# An antibody Fv at the helical face of an addiction module antidote protein

An aspartate at the end of a target helix, surrounded by antibody side chains, was the most distinctive residue of this site. The target was an addiction module antidote protein, possibly a single domain of it, and the binder was an antibody Fv.

Target sequence: MSEKLIPFDMAALLSSDEAISEYLSQVLSDGDTEEIIRALGHIARARGMTHIATESGLGRESLYKALSPGAKPRFDTVLRVIRALGVDLLVQPHAMTR

Starting Fv: VH: EVQLVESGGGLVQPGGSLRLSCAASGFTDSSYHIHWVRQAPGKGLEWVARIKMNTGAARYADSVKGRFTISADTSKNTAYLQMNSLRAEDTAVYYCARPDDYFEVYLSPFDYWGQGTLVTVSS VL: DIQMTQSPSSLSASVGDRVTITCRASQDHPPNIPLLVAWYQQKPGKAPKLLIYWVSYLQSGVPSRFSGSGSGTDFTLTISSLQPEDFATYYCQQYFFVPWTFGQGTKVEIK

Co-folded model of the target and the binder:
């Protein structure tokens, strides 16, 4: 009998506010713009795109476009999405740049 | 073809300093992490620090915060670990390591490892 | 911080044996969070080698006798039929929450 490997499940990994906060905080702290948009896309899909569209006040088609590969959404759009994810943005000084 | 090569290890007295280098070759993109992982003689693996090569952003284990600084020179595809205020418990083989898939770098473990460089902190 | 505790610390086995190594993540806060887990093999004087990632995915070039499983806080590496080249030390690692942490290792020795 062959062993069946458990497939990776992004929705299961990102099922809690703590996991979402950790992932997004890491990407925001050292990722480039494309990595940040990709991370927001992963989280939005895990939470449900229709739900996030409703909570952010974006149309569903606009949300898909904003989070598509290579997208360059306006910062106000990014903030709407982040707030719809149920997390707060916090700012800390860099230790190296103080 | 892909290689990570550590250098800069040696013998140093407590309170001293060393700078380690991790030269990466065979990669064409600077949008990735380099990590340092150390292993004390006869002991297990301990994650020390990471740097995002293209941004210079760094994260540290609590055991080294304030004493170690990780930095990058993207023109040379090289990460550096500046180790200050060294203690006997810092004695270890220091490996650099990185993921293969930088698209998912935050969700990928260490596909590539160097052969390590020994740091000995002793009187 | 999430601590990874391996069991056993060492074991003796014969070629052909089924070997099982376990790794348990601490539940500091919050409890029962999903984790990304990898397994590494290390031979004396060598760098570690990735065997398993994302709990259960086999790294390219790793023999199919190696498998990973688990969820929640409990994870397992299994070697279905131990081979002479499998005598080594094995480490689990969580790599989702910073700081990334390794188990203390399990040494697999020839009986």

All structures were computer models, and effects on binding were predicted from their interfaces rather than measured. Numbering ran sequentially along each chain and followed no antibody scheme. Binder residues are marked heavy-chain or light-chain; all others belong to the target.

In the starting model, heavy-chain Arg50 formed a salt bridge with that aspartate, Asp30, and heavy-chain Tyr106 hydrogen-bonded to it. Light-chain loops lay against Phe8, Leu13 and the helix bearing Glu22 and Tyr23. Each mutant was compared with its parent, the best design up to that point.

## The rim of the site

Heavy-chain Ala57Asn with Arg59Glu probably left affinity indistinguishable from the parent's. In CDR-H2, heavy-chain Asn57 kept the alanine's contact with Asp30 and added a hydrogen bond to the Ser29 backbone, while position 59 lost its hydrogen bond to Ser29. These changes may have offset each other. The starting design remained the parent.

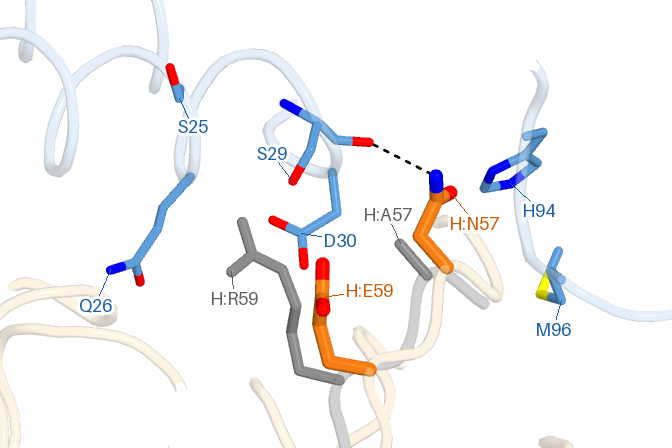
Heavy-chain Ala57Asn and Arg59Glu near target Gln26, Ser29 and Asp30, with old side chains gray, new ones orange and target residues blue. Dashes in these pictures mark polar contacts in a single prediction; only those that persist from model to model count as bonds in the text.

For light-chain Pro30Arg, binding was expected to be on par with the parent's. The CDR-L1 proline had only grazed Glu18, and the arginine found no stable partner despite its complementary charge. The mutation was not kept.

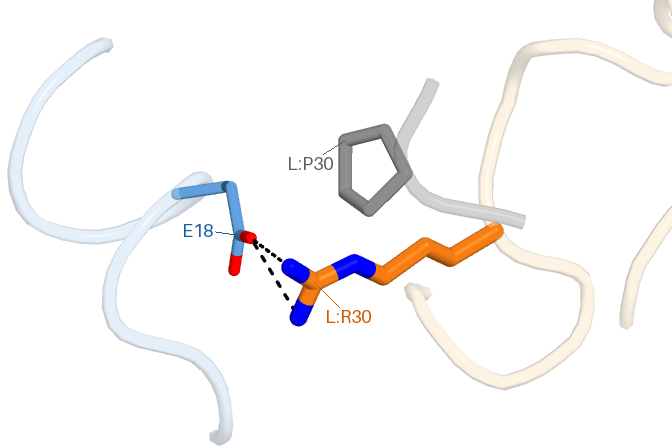
Light-chain Pro30Arg and target Glu18.

## CDR-L3 and CDR-H3 along the helices

With light-chain Phe96Ser and Phe97Ile, predicted binding strength held steady. Light-chain Ser96 gave up the ring's packing against Leu13, Ala19 and Tyr23 but retained the backbone hydrogen bond to Gln26, and light-chain Ile97 still rested on Glu22. New contacts elsewhere, including a hydrogen bond from heavy-chain Asn54 to Glu35, may have compensated. The parent was unchanged.

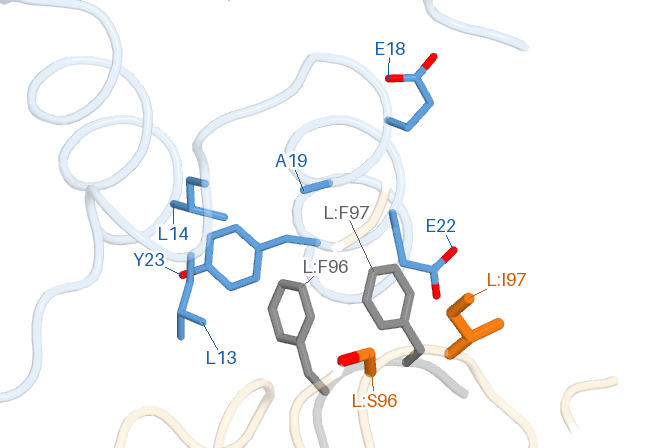
Light-chain Phe96Ser and Phe97Ile beside target Leu13, Ala19, Glu22 and Tyr23.

In silico, heavy-chain Phe103Tyr with light-chain Phe97Ile did not appreciably alter affinity. The heavy-chain phenylalanine had scarcely reached Arg38, whereas the tyrosine packed against it and hydrogen-bonded to it through a backbone group. Light-chain Ile97 again covered Glu22, but light-chain Val98 lost its backbone bond to that residue. Neither mutation was retained.

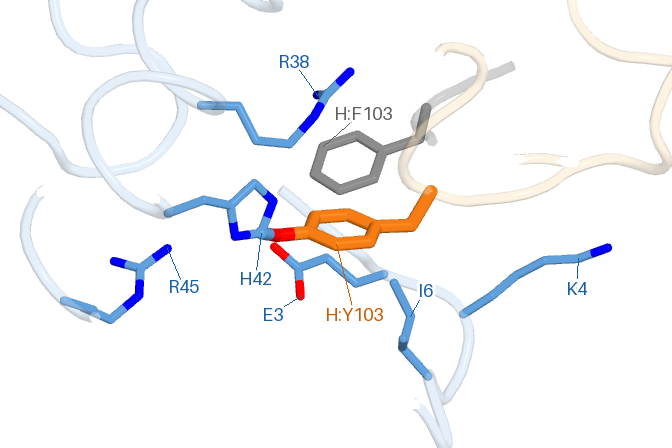
Heavy-chain Phe103Tyr with target Ile6, Arg38 and His42.

The heavy-chain Ser31Asn and Phe103Trp mutant was predicted to bind about as tightly as the parent. In CDR-H1, the asparagine turned a marginal contact with Asp32 into a hydrogen bond, and the tryptophan engaged Arg38 much as tyrosine had. These added contacts brought no evident benefit, and the mutant was set aside.

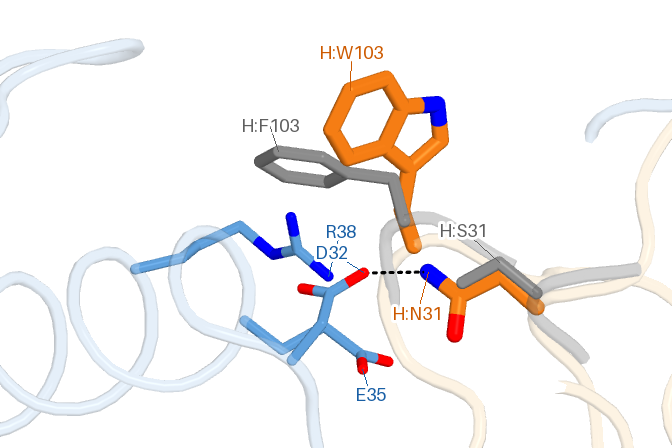
Heavy-chain Ser31Asn and Phe103Trp near target Asp32, Glu35 and Arg38.

Heavy-chain Tyr106Ser with light-chain Phe97Leu probably matched the parent in affinity. The tyrosine had packed against Tyr23, Gln26, Val27 and Asp30 and hydrogen-bonded to Asp30 and the Gly31 backbone; the serine only brushed the helix. Light-chain Leu97 stayed on Glu22. The Fv shifted, and heavy-chain Lys52 gained a salt bridge with Asp32, so a different arrangement may have made up for the missing ring. The parent was retained.

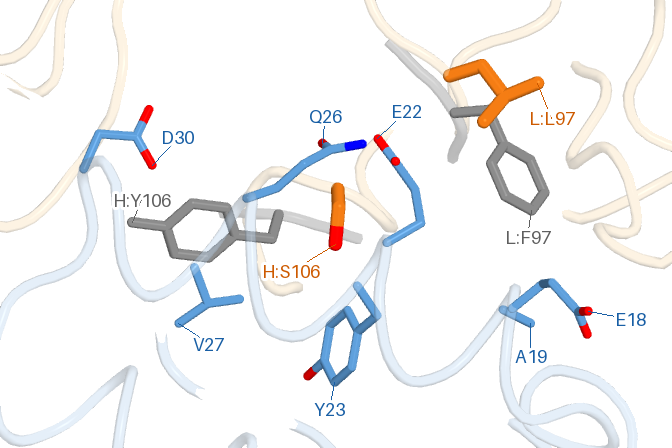
Heavy-chain Tyr106Ser and light-chain Phe97Leu with target Glu22, Tyr23, Gln26, Val27 and Asp30.

## The N-terminal segment and the Tyr23 and Arg38 surface

For light-chain Tyr57Val, the expected affinity was much the same as the parent's. The CDR-L2 tyrosine had skimmed Leu5 through Phe8, and the smaller valine packed on Pro7. Light-chain Trp54 also gained contact with Ile6, but this local repacking did not earn the mutation a place.

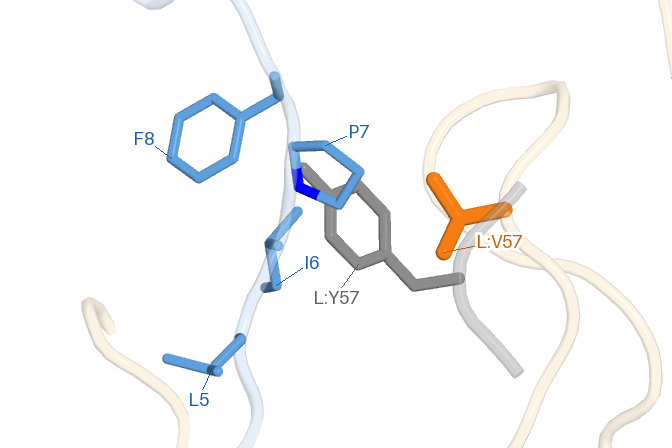
Light-chain Tyr57Val beside target Leu5, Ile6, Pro7 and Phe8.

With heavy-chain Tyr102Ser and Glu104Asp, predicted binding strength grew. Neither side chain at CDR-H3 position 102 touched the target consistently. At 104, the glutamate had only grazed His42, whereas the aspartate packed against and hydrogen-bonded to Tyr23 and formed a salt bridge with Arg38. The shorter acid may have placed its charge better, although the mutations were not tested separately. This mutant became the parent.

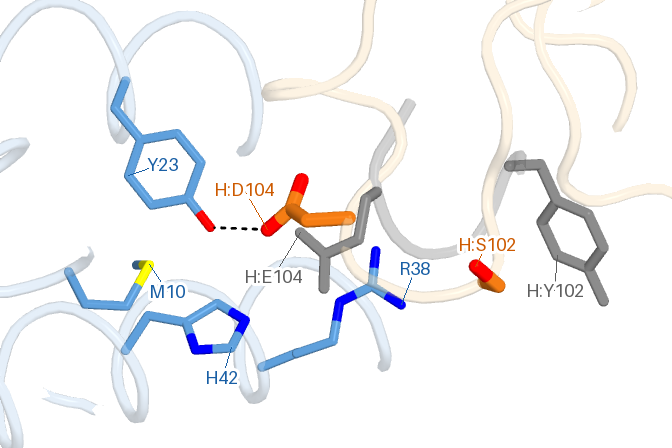
Heavy-chain Glu104Asp and Tyr102Ser with target Met10, Tyr23, Arg38 and His42.

## The acidic turn and the hydrophobic patch

In silico, heavy-chain Arg50Tyr with Leu107Ile lowered affinity. The salt bridge from position 50 to Asp30 became a neutral hydrogen bond, and the isoleucine reached Met10 and Tyr23 but not Leu13, which the leucine had also covered. The Fv moved, and heavy-chain Asp104 lost its bridge to Arg38. Either mutation could have been responsible, and both were dropped.

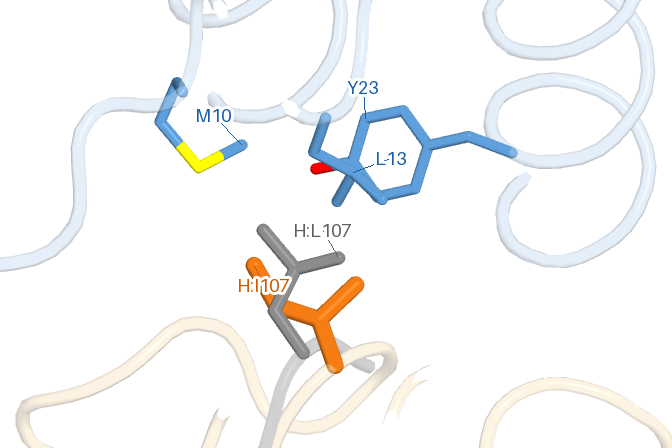
Heavy-chain Leu107Ile with target Met10, Leu13 and Tyr23.

The heavy-chain Lys52Arg and light-chain Leu36Ala mutant was predicted to bind less tightly than the parent. Arginine preserved the lysine's salt bridges to Asp32 and Glu35 but no longer packed on Asp32. In CDR-L1, alanine largely gave up the leucine's contact with Leu13. Reduced packing at either place was a plausible cause, and the pair was discarded.

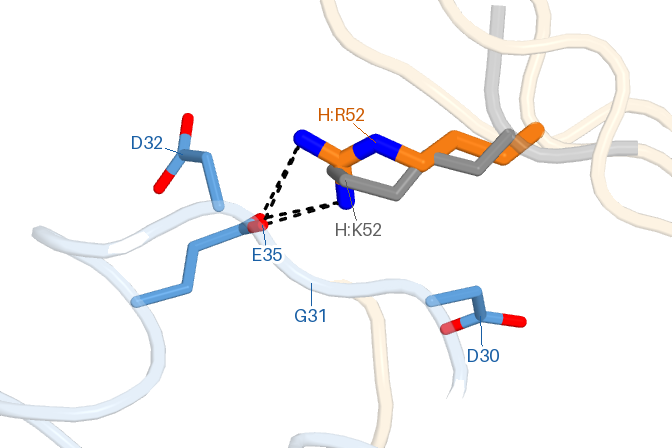
Heavy-chain Lys52Arg near target Asp30, Gly31, Asp32 and Glu35.

Heavy-chain Leu107Glu probably bound far more loosely than the parent. The leucine had sat against Met10, Leu13 and Tyr23, whereas the glutamate packed only on Phe8 in a displaced complex. Burying a carboxylate is costly, which likely made this nonpolar patch a poor home for it. The leucine was kept.

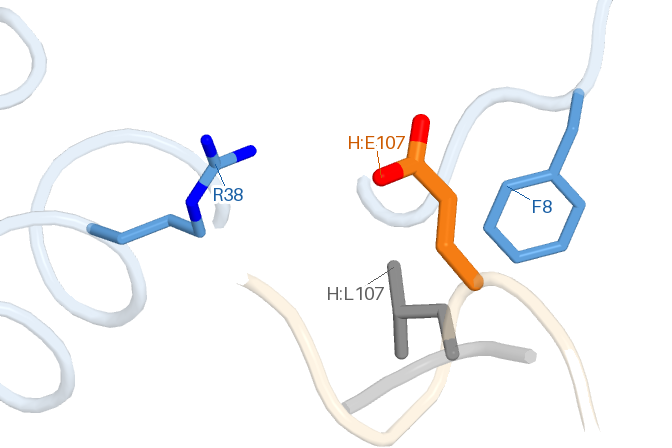
Heavy-chain Leu107Glu with target Phe8 and Arg38, the old binder overlaid on the new pose.

## The CDR-H3 loop

For heavy-chain Asp101Glu, binding was expected to be stronger than the parent's. The aspartate had made no lasting contact, while the glutamate residue formed a backbone hydrogen bond with Lys4. Heavy-chain Ser102 and Asp104 now paired backbone to backbone with Leu5, and heavy-chain His33 hydrogen-bonded to Asp30. Heavy-chain Phe103 left Met10 and His42, and heavy-chain Lys52 released Glu35. The benefit therefore seemed to come from how the loop met the N-terminal segment, with no new salt bridge at the mutated position. This mutant became the parent.

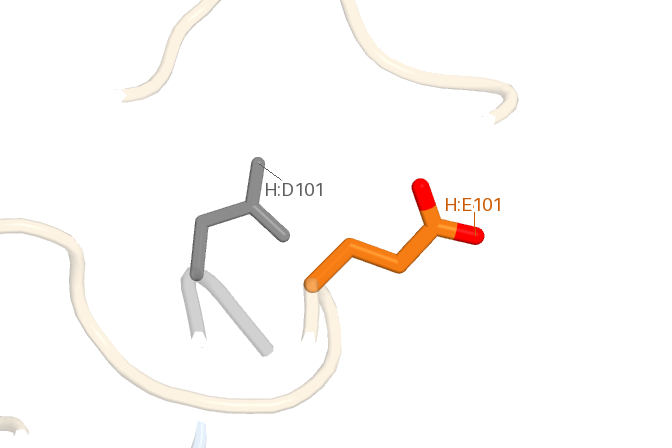
Heavy-chain Asp101Glu, with no target residue near enough to be drawn.

With heavy-chain Phe103Tyr, now made on its own, predicted binding strength fell. The ring moved from Leu5 to Ile6, and heavy-chain Lys52, Asn54 and Thr55 lost polar contacts around Asp30 and Asp32. Tyrosine had been tolerated in an earlier double mutant, so the hydroxyl may have been unwelcome specifically in the rearranged loop. It was not adopted.

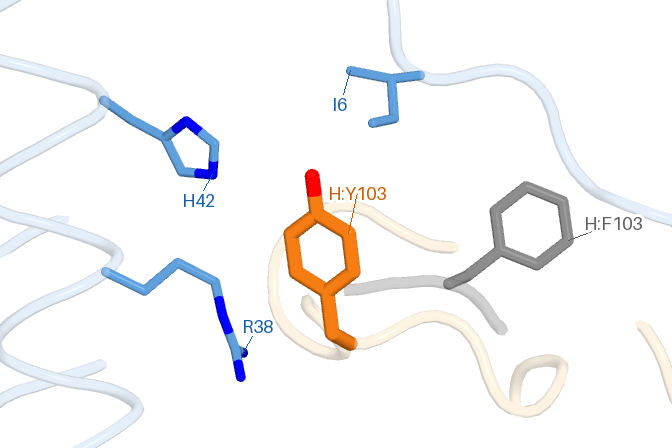
Heavy-chain Phe103Tyr with target Ile6, Arg38 and His42, the old binder overlaid on the new pose.

In silico, heavy-chain Val105Pro left affinity essentially unaltered. Both residues made only glancing contact with Glu35, and heavy-chain Lys52 regained its salt bridge to that glutamate. The loop apparently accommodated proline's restricted backbone, but the parent stayed in place.

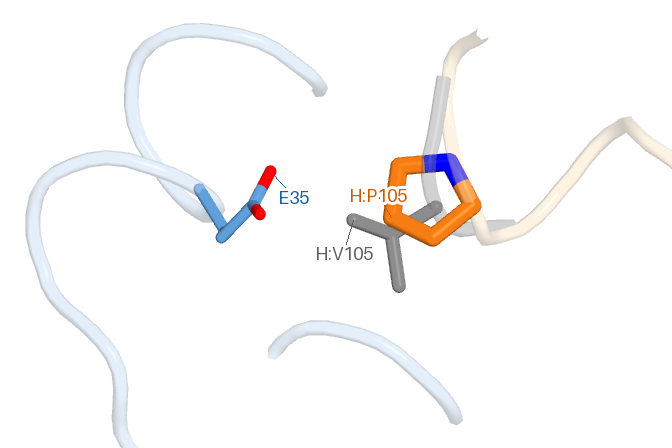
Heavy-chain Val105Pro and target Glu35.

The heavy-chain Tyr106Trp mutant was predicted to bind much less tightly than the parent. Tryptophan kept the tyrosine's packing partners and its hydrogen bond to Asp30, and also reached Gly31. However, the Fv shifted, breaking the link from heavy-chain Glu101 to Lys4 and the bridge from heavy-chain Lys52 to Asp32. Since a small serine had been tolerated in an earlier double mutant, excess bulk was a reasonable explanation. The tyrosine was kept.

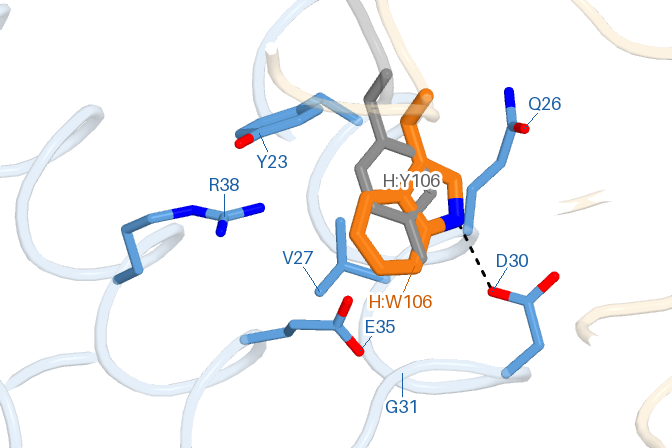
Heavy-chain Tyr106Trp among target Tyr23, Gln26, Val27, Asp30, Gly31 and Glu35.

Heavy-chain Phe103Tyr with Val105Pro was probably a far weaker binder than the parent. The ring left Leu5 for Met10, the proline only brushed Glu35 and Arg38, and the complex rearranged. Heavy-chain Glu101 and His33 lost their hydrogen bonds to Lys4 and Asp30, respectively. The predicted loss exceeded that of tyrosine alone, suggesting that proline left the loop less able to adjust. The pair was rejected.

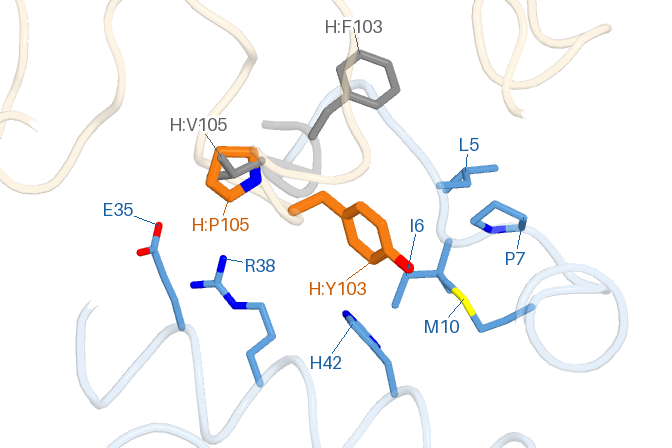
Heavy-chain Phe103Tyr and Val105Pro with target Leu5, Met10, Glu35 and Arg38.

## CDR-L3 against Leu13 and Tyr23

For light-chain Phe96Val, binding was expected to be much weaker than the parent's. Valine retained the backbone hydrogen bond to Gln26 but lost the ring's packing on Leu13, Ala19, Glu22 and Tyr23. The Fv moved, and heavy-chain contacts with Asp30 and Asp32 were lost. Serine had shed similar packing without penalty in an earlier double mutant, so the ring's importance may have depended on the parent, or the branched valine may have fitted poorly. The mutation was not kept.

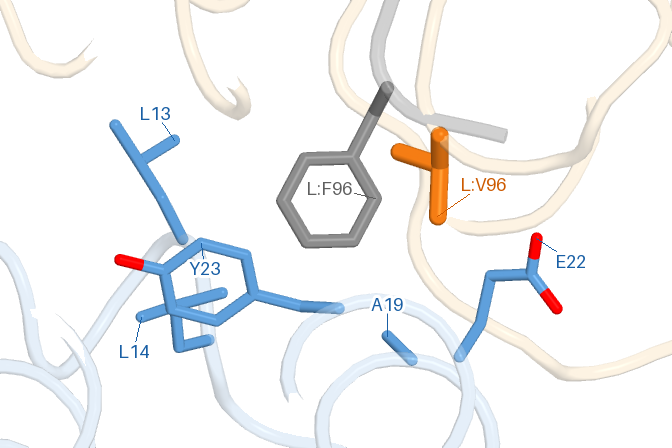
Light-chain Phe96Val beside target Leu13, Ala19, Glu22 and Tyr23.

## What the predictions favored

The best design carried heavy-chain Asp101Glu, Tyr102Ser and Glu104Asp, all in CDR-H3. Its interface was modelled with confidence, and it was predicted to bind far better than the starting Fv.

Final Fv: VH: EVQLVESGGGLVQPGGSLRLSCAASGFTDSSYHIHWVRQAPGKGLEWVARIKMNTGAARYADSVKGRFTISADTSKNTAYLQMNSLRAEDTAVYYCARPDESFDVYLSPFDYWGQGTLVTVSS VL: DIQMTQSPSSLSASVGDRVTITCRASQDHPPNIPLLVAWYQQKPGKAPKLLIYWVSYLQSGVPSRFSGSGSGTDFTLTISSLQPEDFATYYCQQYFFVPWTFGQGTKVEIK

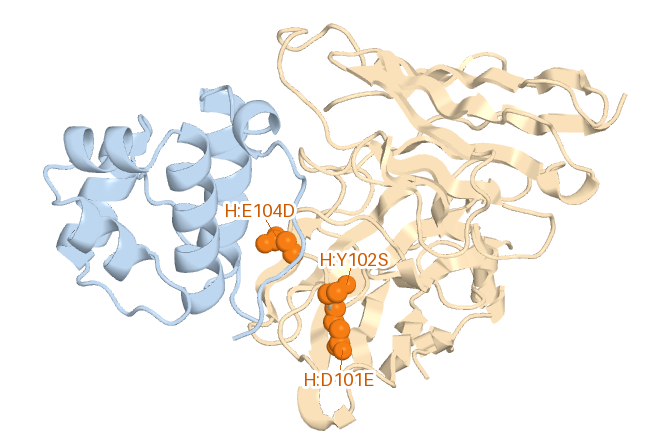
The final complex, with the target pale blue, the binder pale orange and side chains that differ from the start shown as orange spheres.

At the acidic turn around Asp30 and Asp32, the predictions favored positive charges and hydrogen-bond donors, supplied by heavy-chain His33, Arg50, Lys52, Asn54 and Thr55. Along the N-terminal segment, they favored backbone contact from heavy-chain Glu101, Ser102 and Asp104, with Phe103 resting on Leu5. In the final model, heavy-chain Asp104 no longer bridged to Arg38 and lay near the like-charged Glu35, so its backbone may have mattered more than its charge.

The patch formed by Met10, Leu13 and Tyr23 called for nonpolar side chains, notably leucine at heavy-chain 107 and, in the final arrangement, phenylalanine at light-chain 96. Tyrosine suited heavy-chain 106, while light-chain 97 accepted aliphatic or aromatic residues. The predictions argued against an acid at heavy-chain 107 and, once CDR-H3 had paired with Leu5, against tryptophan at heavy-chain 106, tyrosine at heavy-chain 103 and valine at light-chain 96. Extra contacts at the rim gave little predicted return.